# Mutating a nanobody against a GNAT family acetyltransferase

This site on a GNAT family acetyltransferase from Cytophagales poses a problem of mixed chemistry. Acidic side chains lie near hydrophobic patches and arginines, so a binder must accommodate both charges and nonpolar surface at once. All structures and binding outcomes here are computed, not measured.

Target: MKQLVYTTLHGPQEIKQLLALQQRNLPVNISTSEAHEQGFVTVEHDFELMQAMNSTEAHIIAKDGDTVVGYCLVMLESFQDRIPVLQPMFDLFGNLSYRQKPLSDYCFFVMGQVCIDKAYRGQGVFDGMYAQLGQVYGSKYDFVVTEVATRNQRSIKAHARVGFQLLHQYTDPRGEAWDIILWDF

Starting nanobody (VHH): QVQLVESGGGLVQAGDSLRLSCAASGRTFEEQSMGWFRQALGKEREFVAVIRWDGGSTYYTDSVKGRFTISRDNAKNTVYLQMNSLKPEDTAVYYCARVYGINPDGSDMERYAAYWGQGTQVTVSS

The two are predicted to dock like this:
Amino acid sequence: MKQLVYTTLHGPQEIKQLLALQQRNLPVNISTSEAHEQGFVTVEHDFELMQAMNSTEAHIIAKDGDTVVGYCLVMLESFQDRIPVLQPMFDLFGNLSYRQKPLSDYCFFVMGQVCIDKAYRGQGVFDGMYAQLGQVYGSKYDFVVTEVATRNQRSIKAHARVGFQLLHQYTDPRGEAWDIILWDF
Amino acid sequence: QVQLVESGGGLVQAGDSLRLSCAASGRTFEEQSMGWFRQALGKEREFVAVIRWDGGSTYYTDSVKGRFTISRDNAKNTVYLQMNSLKPEDTAVYYCARVYGINPDGSDMERYAAYWGQGTQVTVSS
């Protein structure tokens, strides 16, 4: 019986596997409906960016043996200039409040992208990775923030099960509606 | 901090070939994805081609597919655009950029690009 290991990303071989998984889950490789419902990635990142982010705060991965089968990207606001796809959300943070305090009063990070190998979906990998993320970062950060397309009800429900709550809704420059959601550790 | 310098542009006739070069300065070029973009007079800058950091994938806008080839030489910190069967509609200033993200269908690729070079003019006469 295989048991998956949930841990922090370590080393260049795991980065290469993460990027290969990201590539396999791009919209061109899946249907528009599948991308919308499953919350798949829309953009490939390069190696240097992935390594730089991981060196600052490690990403969370799920492994089957030595194989990366899922990941959550941990992204700090200091990287926002290199993650332009998330810039509309980053621009909003200065105007948002949580529990009647500006977001800037808190210590938090962004989960920039969650991805699970198609063969491993429906097996608790999503919940396992978020449990690991909470275990690694929950005492260091007040909460984690991410965004999910408003129309992606499966992802919204999955994140609500983890403990995320709605912080804000907005429409990006392309016309896509997004929920900014927050998981208070 | 990467700096990019394009070269190889010029005036050519329709049907000719031209090879553009983009010399990159800075560390870790072999870990960076790179792209070519172009801007015709009076138009928005548009995606042309992109190559993954490891050379493992390339993507092209539809209008150049089969005619243009992007490649990279990591030993020389250089990315190339081989442009064959040039058409008047290929006339533009061509820009090299680092891309932090690749959208394979080419949509909104400029949003993922940074460290733009100054560009090199390609003019294709009929």

Numbering is sequential along each chain and follows no antibody scheme. Mutated residues are always the binder's, and the residues they contact are the target's. Each round modifies the current lead, initially the starting nanobody.

## Round 1: glycine 101 to arginine, isoleucine 102 to valine

In CDR3, Gly101 grazes the target's Val43 and Glu44, while Ile102 packs against Glu44 and pairs backbones with it. True or false: these mutations favor binding?

False; predicted binding is far worse, and no reliable pose emerges. Arginine may be too bulky here, but the two effects cannot be separated.

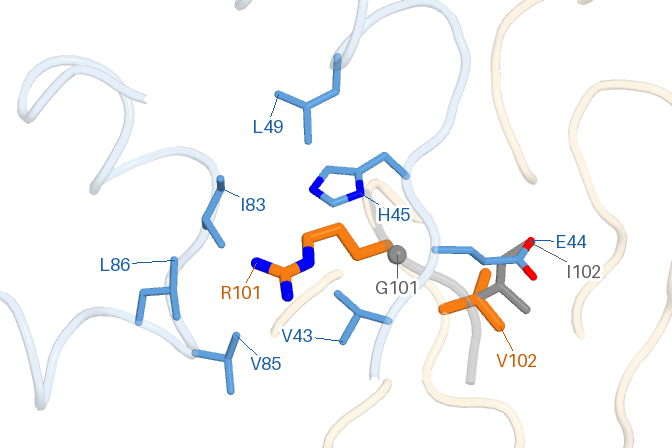
Glycine 101 to arginine and isoleucine 102 to valine near target Val43 and Glu44, with old side chains gray, new ones orange and target residues blue. Only one of the repeated predictions is pictured each time, with dashes for its possible hydrogen bonds; only those that persist from model to model count as bonds in the text.

## Round 2: tyrosine 59 to proline, tyrosine 112 to phenylalanine

Tyr59 in CDR2 hydrogen-bonds to the target's Glu44, and Tyr112 in CDR3 rests on Val43 and Val85. What's the verdict?

Neutral: predicted binding is about the same. Pro59 makes no lasting contact, and Phe112 lies against Thr42 and Val85. Neither hydroxyl seems essential, though contacts gained elsewhere may compensate.

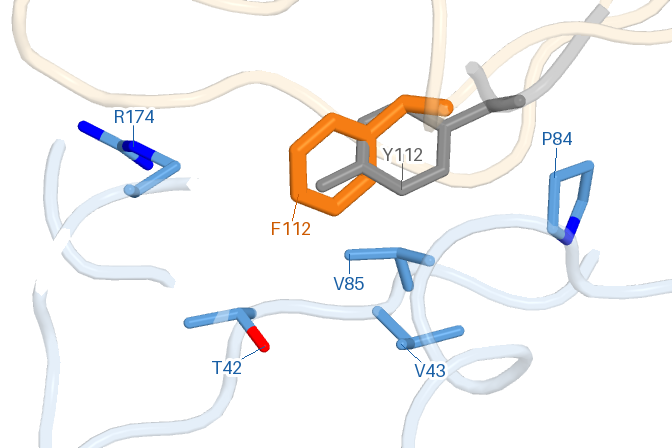
Tyrosine 112 to phenylalanine near target Thr42, Val43 and Val85.

## Round 3: valine 99 to arginine

Val99 in CDR3 only brushes the target's Asp46. What does arginine do to affinity?

It sharply lowers predicted affinity, leaving no dependable pose. So faint a contact cannot explain this; valine may support the loop's shape.

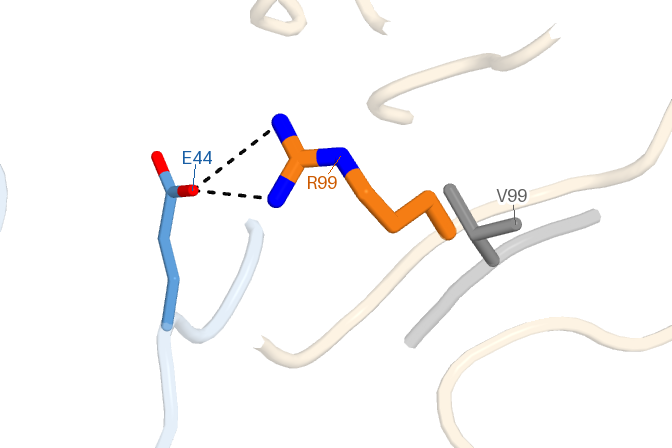
Valine 99 to arginine near target Glu44.

## Round 4: tryptophan 53 to leucine

Trp53 in CDR2 lies against the target's Leu19, Asp46 and Phe47. Does leucine improve complementarity?

No, modelled binding worsens greatly, and the placement becomes uncertain. Leucine is hydrophobic too, but probably cannot cover the same surface as the broad indole ring.

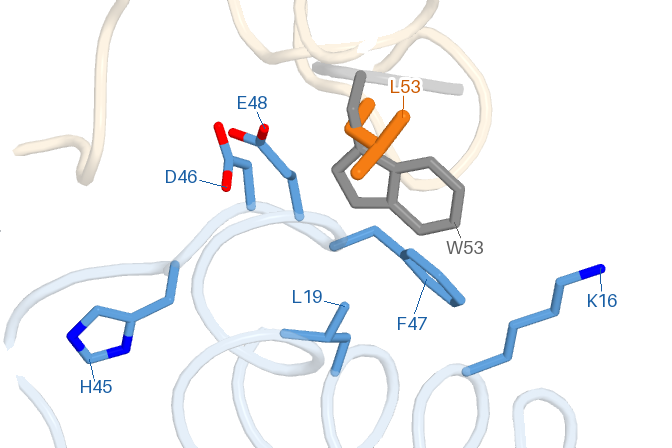
Tryptophan 53 to leucine, laid onto the lead's pose, near target Leu19, Asp46 and Phe47.

## Round 5: arginine 52 to lysine

Arg52 in CDR2 forms a salt bridge with the target's Glu44. Would one anticipate weaker binding with lysine?

Yes, much weaker binding is predicted. Lys52 keeps the bridge and hydrogen-bonds to Gln23, but the binder's Thr28 and Gln32 lose their hold on target Glu48. Those losses also occur in round 2 without a net cost, so the contacts leave the drop unexplained.

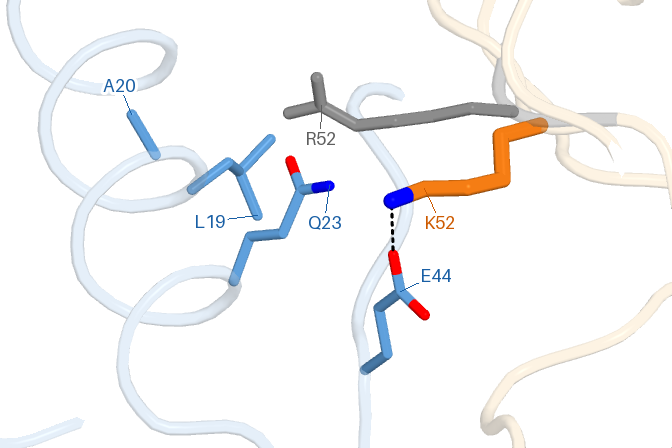
Arginine 52 to lysine near target Gln23 and Glu44.

## Round 6: asparagine 103 to proline

Asn103 in CDR3 lightly touches the target's Thr42. True or false: proline favors binding?

True; predicted binding improves, and this variant becomes the current lead. Pro103 touches Thr42 just as lightly, and the binder's Pro104 even loses contact with target Val28. Proline may instead help by stiffening the loop in a suitable shape.

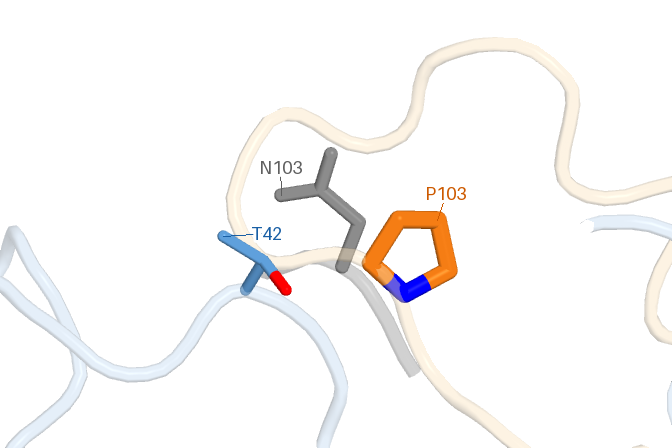
Asparagine 103 to proline beside target Thr42.

## Round 7: tyrosine 100 to phenylalanine

Tyr100 in CDR3 pairs backbones with the target's Asp46 and packs against Leu49, Ile83 and Pro84. How does phenylalanine fare?

Predicted binding is essentially unchanged, so the lead keeps tyrosine. Phe100 preserves the backbone bond and rests on Leu49 and Arg82, suggesting that the ring matters more than its hydroxyl.

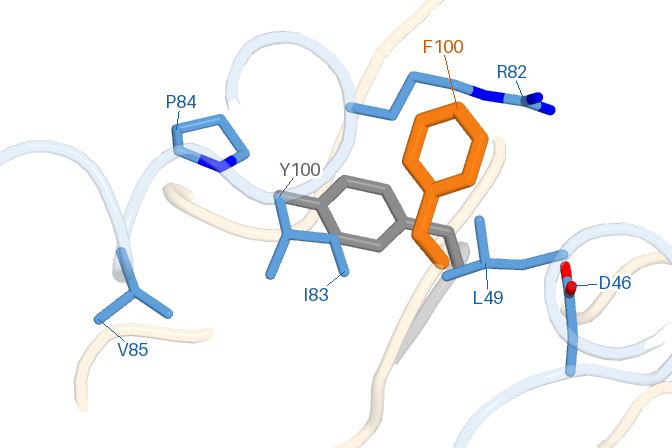
Tyrosine 100 to phenylalanine near target Asp46, Leu49 and Arg82.

## Round 8: serine 57 to leucine, valine 99 to glutamate

Ser57 in CDR2 hydrogen-bonds to the target's Gln23, and Val99 skims Asp46. What do these mutations do to affinity?

Predicted affinity falls steeply, with no credible pose. Leucine cannot make serine's hydrogen bond, and glutamate brings negative charge toward an acidic loop. Either could be responsible.

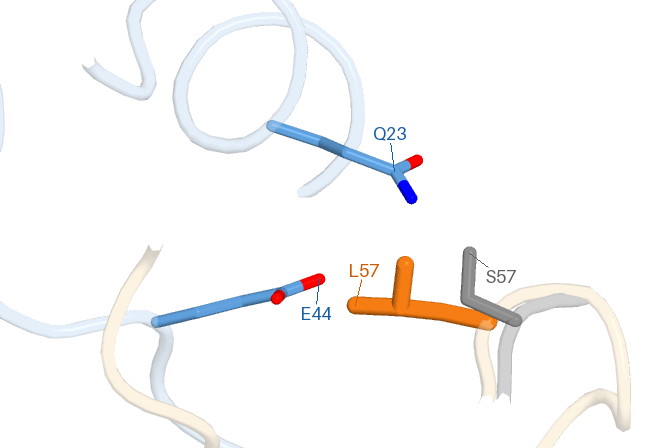
Serine 57 to leucine, laid onto the lead's pose, near target Gln23 and Glu44.

## Round 9: arginine 98 to glutamate

Arg98 in CDR3 forms salt bridges with the target's Asp46 and Glu48. Does glutamate improve complementarity?

No, computed binding is far poorer, and the complex has no trustworthy arrangement. Reversing the charge probably turns attraction to both carboxylates into repulsion.

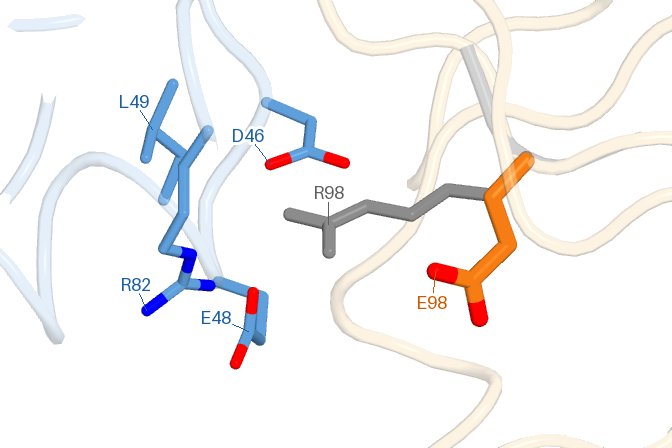
Arginine 98 to glutamate, laid onto the lead's pose, near target Asp46 and Glu48.

## Round 10: glutamine 32 to leucine, glycine 56 to serine

Gln32 in CDR1 leans on the target's Glu48, while Gly56 in CDR2 has no consistent partner. Should we expect this pair to weaken binding?

No, better binding is predicted, and both mutations enter the current lead. Leu32 still packs against Glu48, and Ser56 hydrogen-bonds to Gln23. The binder's Arg52 also gains contacts with target Gln23 and the Leu19 backbone. This richer polar network may help, but neither mutation can be credited alone.

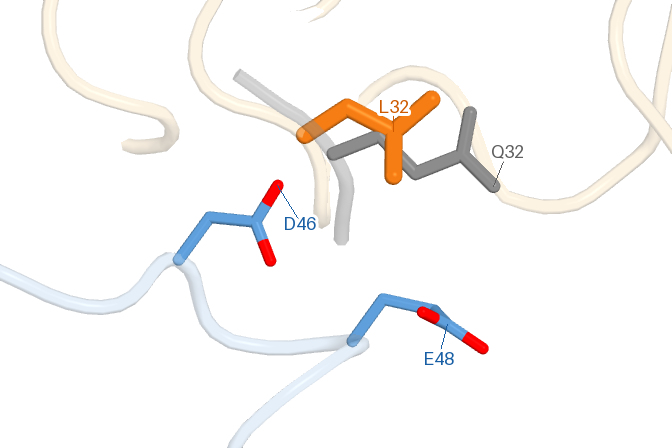
Glutamine 32 to leucine near target Asp46 and Glu48.

## Round 11: glutamate 31 to lysine

Glu31 in CDR1 packs against the target's Phe47 and Glu48 and hydrogen-bonds to their backbone. True or false: lysine favors binding?

False; predicted binding is much weaker. Lys31 retains these contacts and adds a hydrogen bond to Gln51, so the contacts offer no explanation. A nearby acid evidently does not guarantee that positive charge helps.

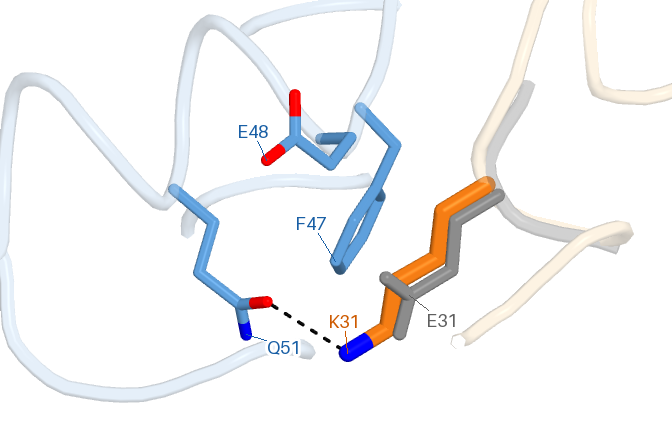
Glutamate 31 to lysine near target Phe47, Glu48 and Gln51.

## Round 12: glycine 101 to alanine

Gly101 sits loosely against the target's Val43, Glu44 and His45. What's the verdict on alanine?

Favorable: predicted binding improves, and Ala101 joins the current lead. It packs against Val43, while the binder's Tyr100 shifts onto target Arg82 and its Arg111 and Tyr112 gain contacts with target Pro84 and Ile83, respectively. A methyl group plausibly fills a gap too small for round 1's arginine.

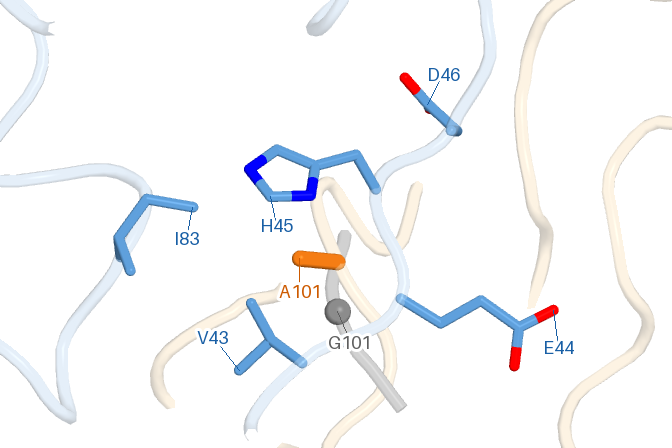
Glycine 101 to alanine near target Val43, Glu44 and His45.

## Round 13: arginine 52 to histidine, isoleucine 102 to histidine

Arg52 now engages the target's Leu19, Gln23 and Glu44, and Ile102 pairs backbones with Glu44. What do two histidines do to affinity?

They lower predicted affinity. Both hydrogen-bond to Glu44, but position 52 loses its other partners and its salt bridge, and the binder's Ala101 loses its packing on target Val43. Two rings may crowd this stretch, though their individual effects are unknown.

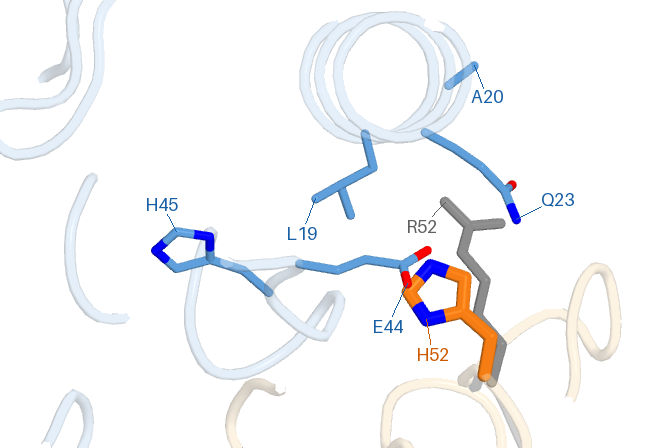
Arginine 52 to histidine near target Leu19, Gln23 and Glu44.

## Round 14: arginine 52 to asparagine

Arg52 again starts with its bonds to the target's Leu19, Gln23 and Glu44. Does asparagine improve the fit?

No, modelled binding holds steady, and the lead keeps arginine. Asn52 and the binder's Ser57 both hydrogen-bond to Glu44, perhaps compensating for the lost contacts. Given lysine's result on an earlier lead, positive charge here seems neither necessary nor sufficient.

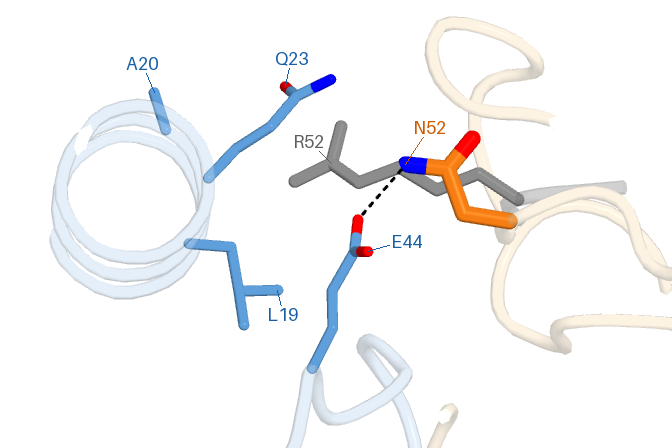
Arginine 52 to asparagine near target Gln23 and Glu44.

## Round 15: leucine 32 to glycine

Leu32 rests against the target's Glu48. Would one anticipate weaker binding with glycine?

Yes, the prediction is weaker binding. Gly32 merely grazes Asp46. Removing the side chain sacrifices packing on Glu48 and may loosen CDR1.

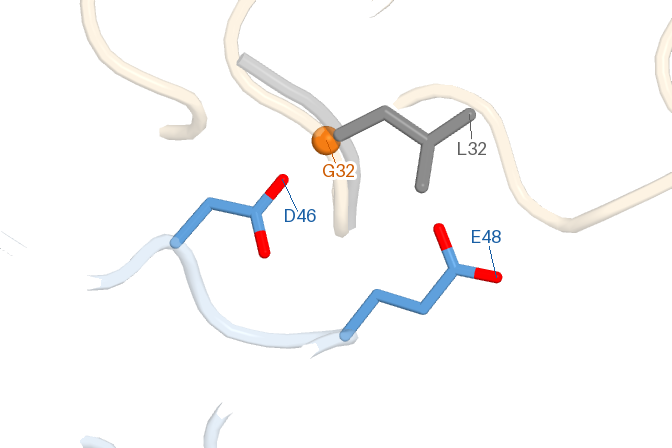
Leucine 32 to glycine near target Asp46 and Glu48.

## Round 16: threonine 28 to arginine, serine 57 to tyrosine

Thr28 in CDR1 has only slight contact with the target's Glu48, as does Ser57 with Gln23 and Glu44. True or false: these mutations favor binding?

False; predicted binding drops sharply. Arg28 hydrogen-bonds to Gln51 and Tyr57 brushes Gln23, but the binder's Ser56 and Tyr59 lose their bonds to target Gln23 and Glu44. Tyrosine's bulk may disturb CDR2, although arginine could share the blame.

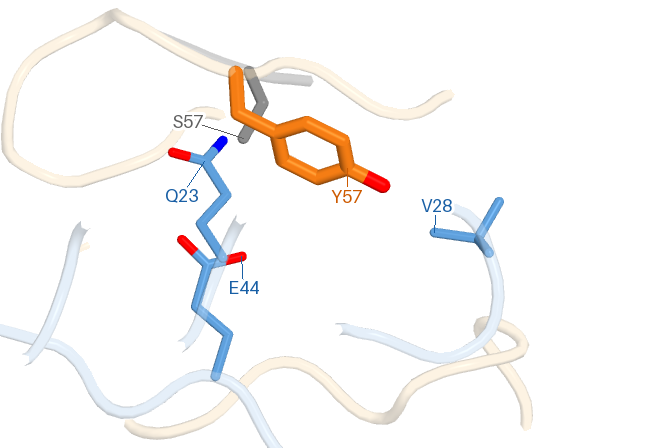
Serine 57 to tyrosine near target Gln23 and Glu44.

## Round 17: tyrosine 100 to arginine

Tyr100 pairs backbones with the target's Asp46 and lies against Arg82. How does arginine fare?

Predicted binding is far weaker, with no convincing pose. Since phenylalanine is tolerated, the likely causes are the missing aromatic ring and positive charge beside Arg82.

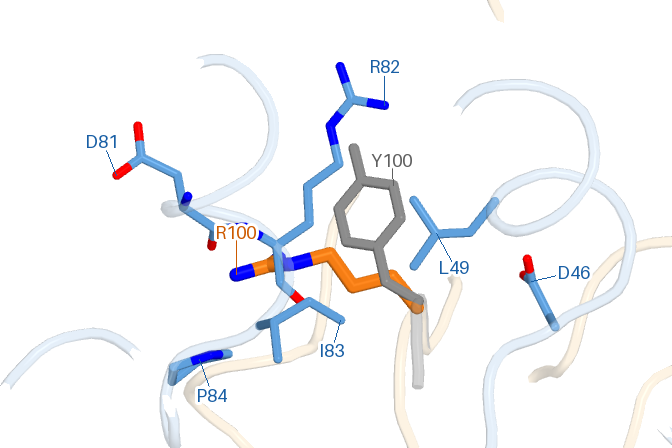
Tyrosine 100 to arginine, laid onto the lead's pose, near target Asp46 and Arg82.

## What this target wants from a binder

The best design comes from round 12 and carries Leu32, Ser56, Ala101 and Pro103. Its modelled interface is confident, and its predicted binding is far better than the starting nanobody's.

Final sequence: QVQLVESGGGLVQAGDSLRLSCAASGRTFEELSMGWFRQALGKEREFVAVIRWDGSSTYYTDSVKGRFTISRDNAKNTVYLQMNSLKPEDTAVYYCARVYAIPPDGSDMERYAAYWGQGTQVTVSS

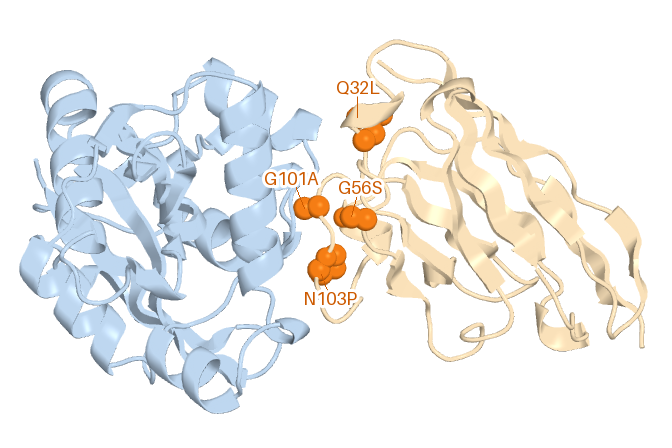
The final complex, with the target pale blue, the binder pale orange and side chains that differ from the start as orange spheres.

The predictions favor a binder that follows the target's backbone from Glu44 to Glu48, hydrogen-bonding through binder positions 31, 33, 100 and 102. Around this they favor binder Arg98 facing target Asp46 and Glu48, the broad Trp53 against target Leu19 and Phe47, and an aromatic ring at binder position 100.

Elsewhere on the binder, they favor small alanine at 101, rigid proline at 103, and leucine at 32 together with serine at 56. Position 52 accepts arginine or asparagine as a hydrogen-bond donor to target Glu44.

They disfavor lysine at binder positions 31 or 52, glycine at 32, leucine at 53, glutamate at 98, and arginine at 99 or 100. Bulky residues at 57 and 101 are suspect, though tested only alongside other mutations. Despite the site's acidity, no variant that adds positive charge improves predicted binding.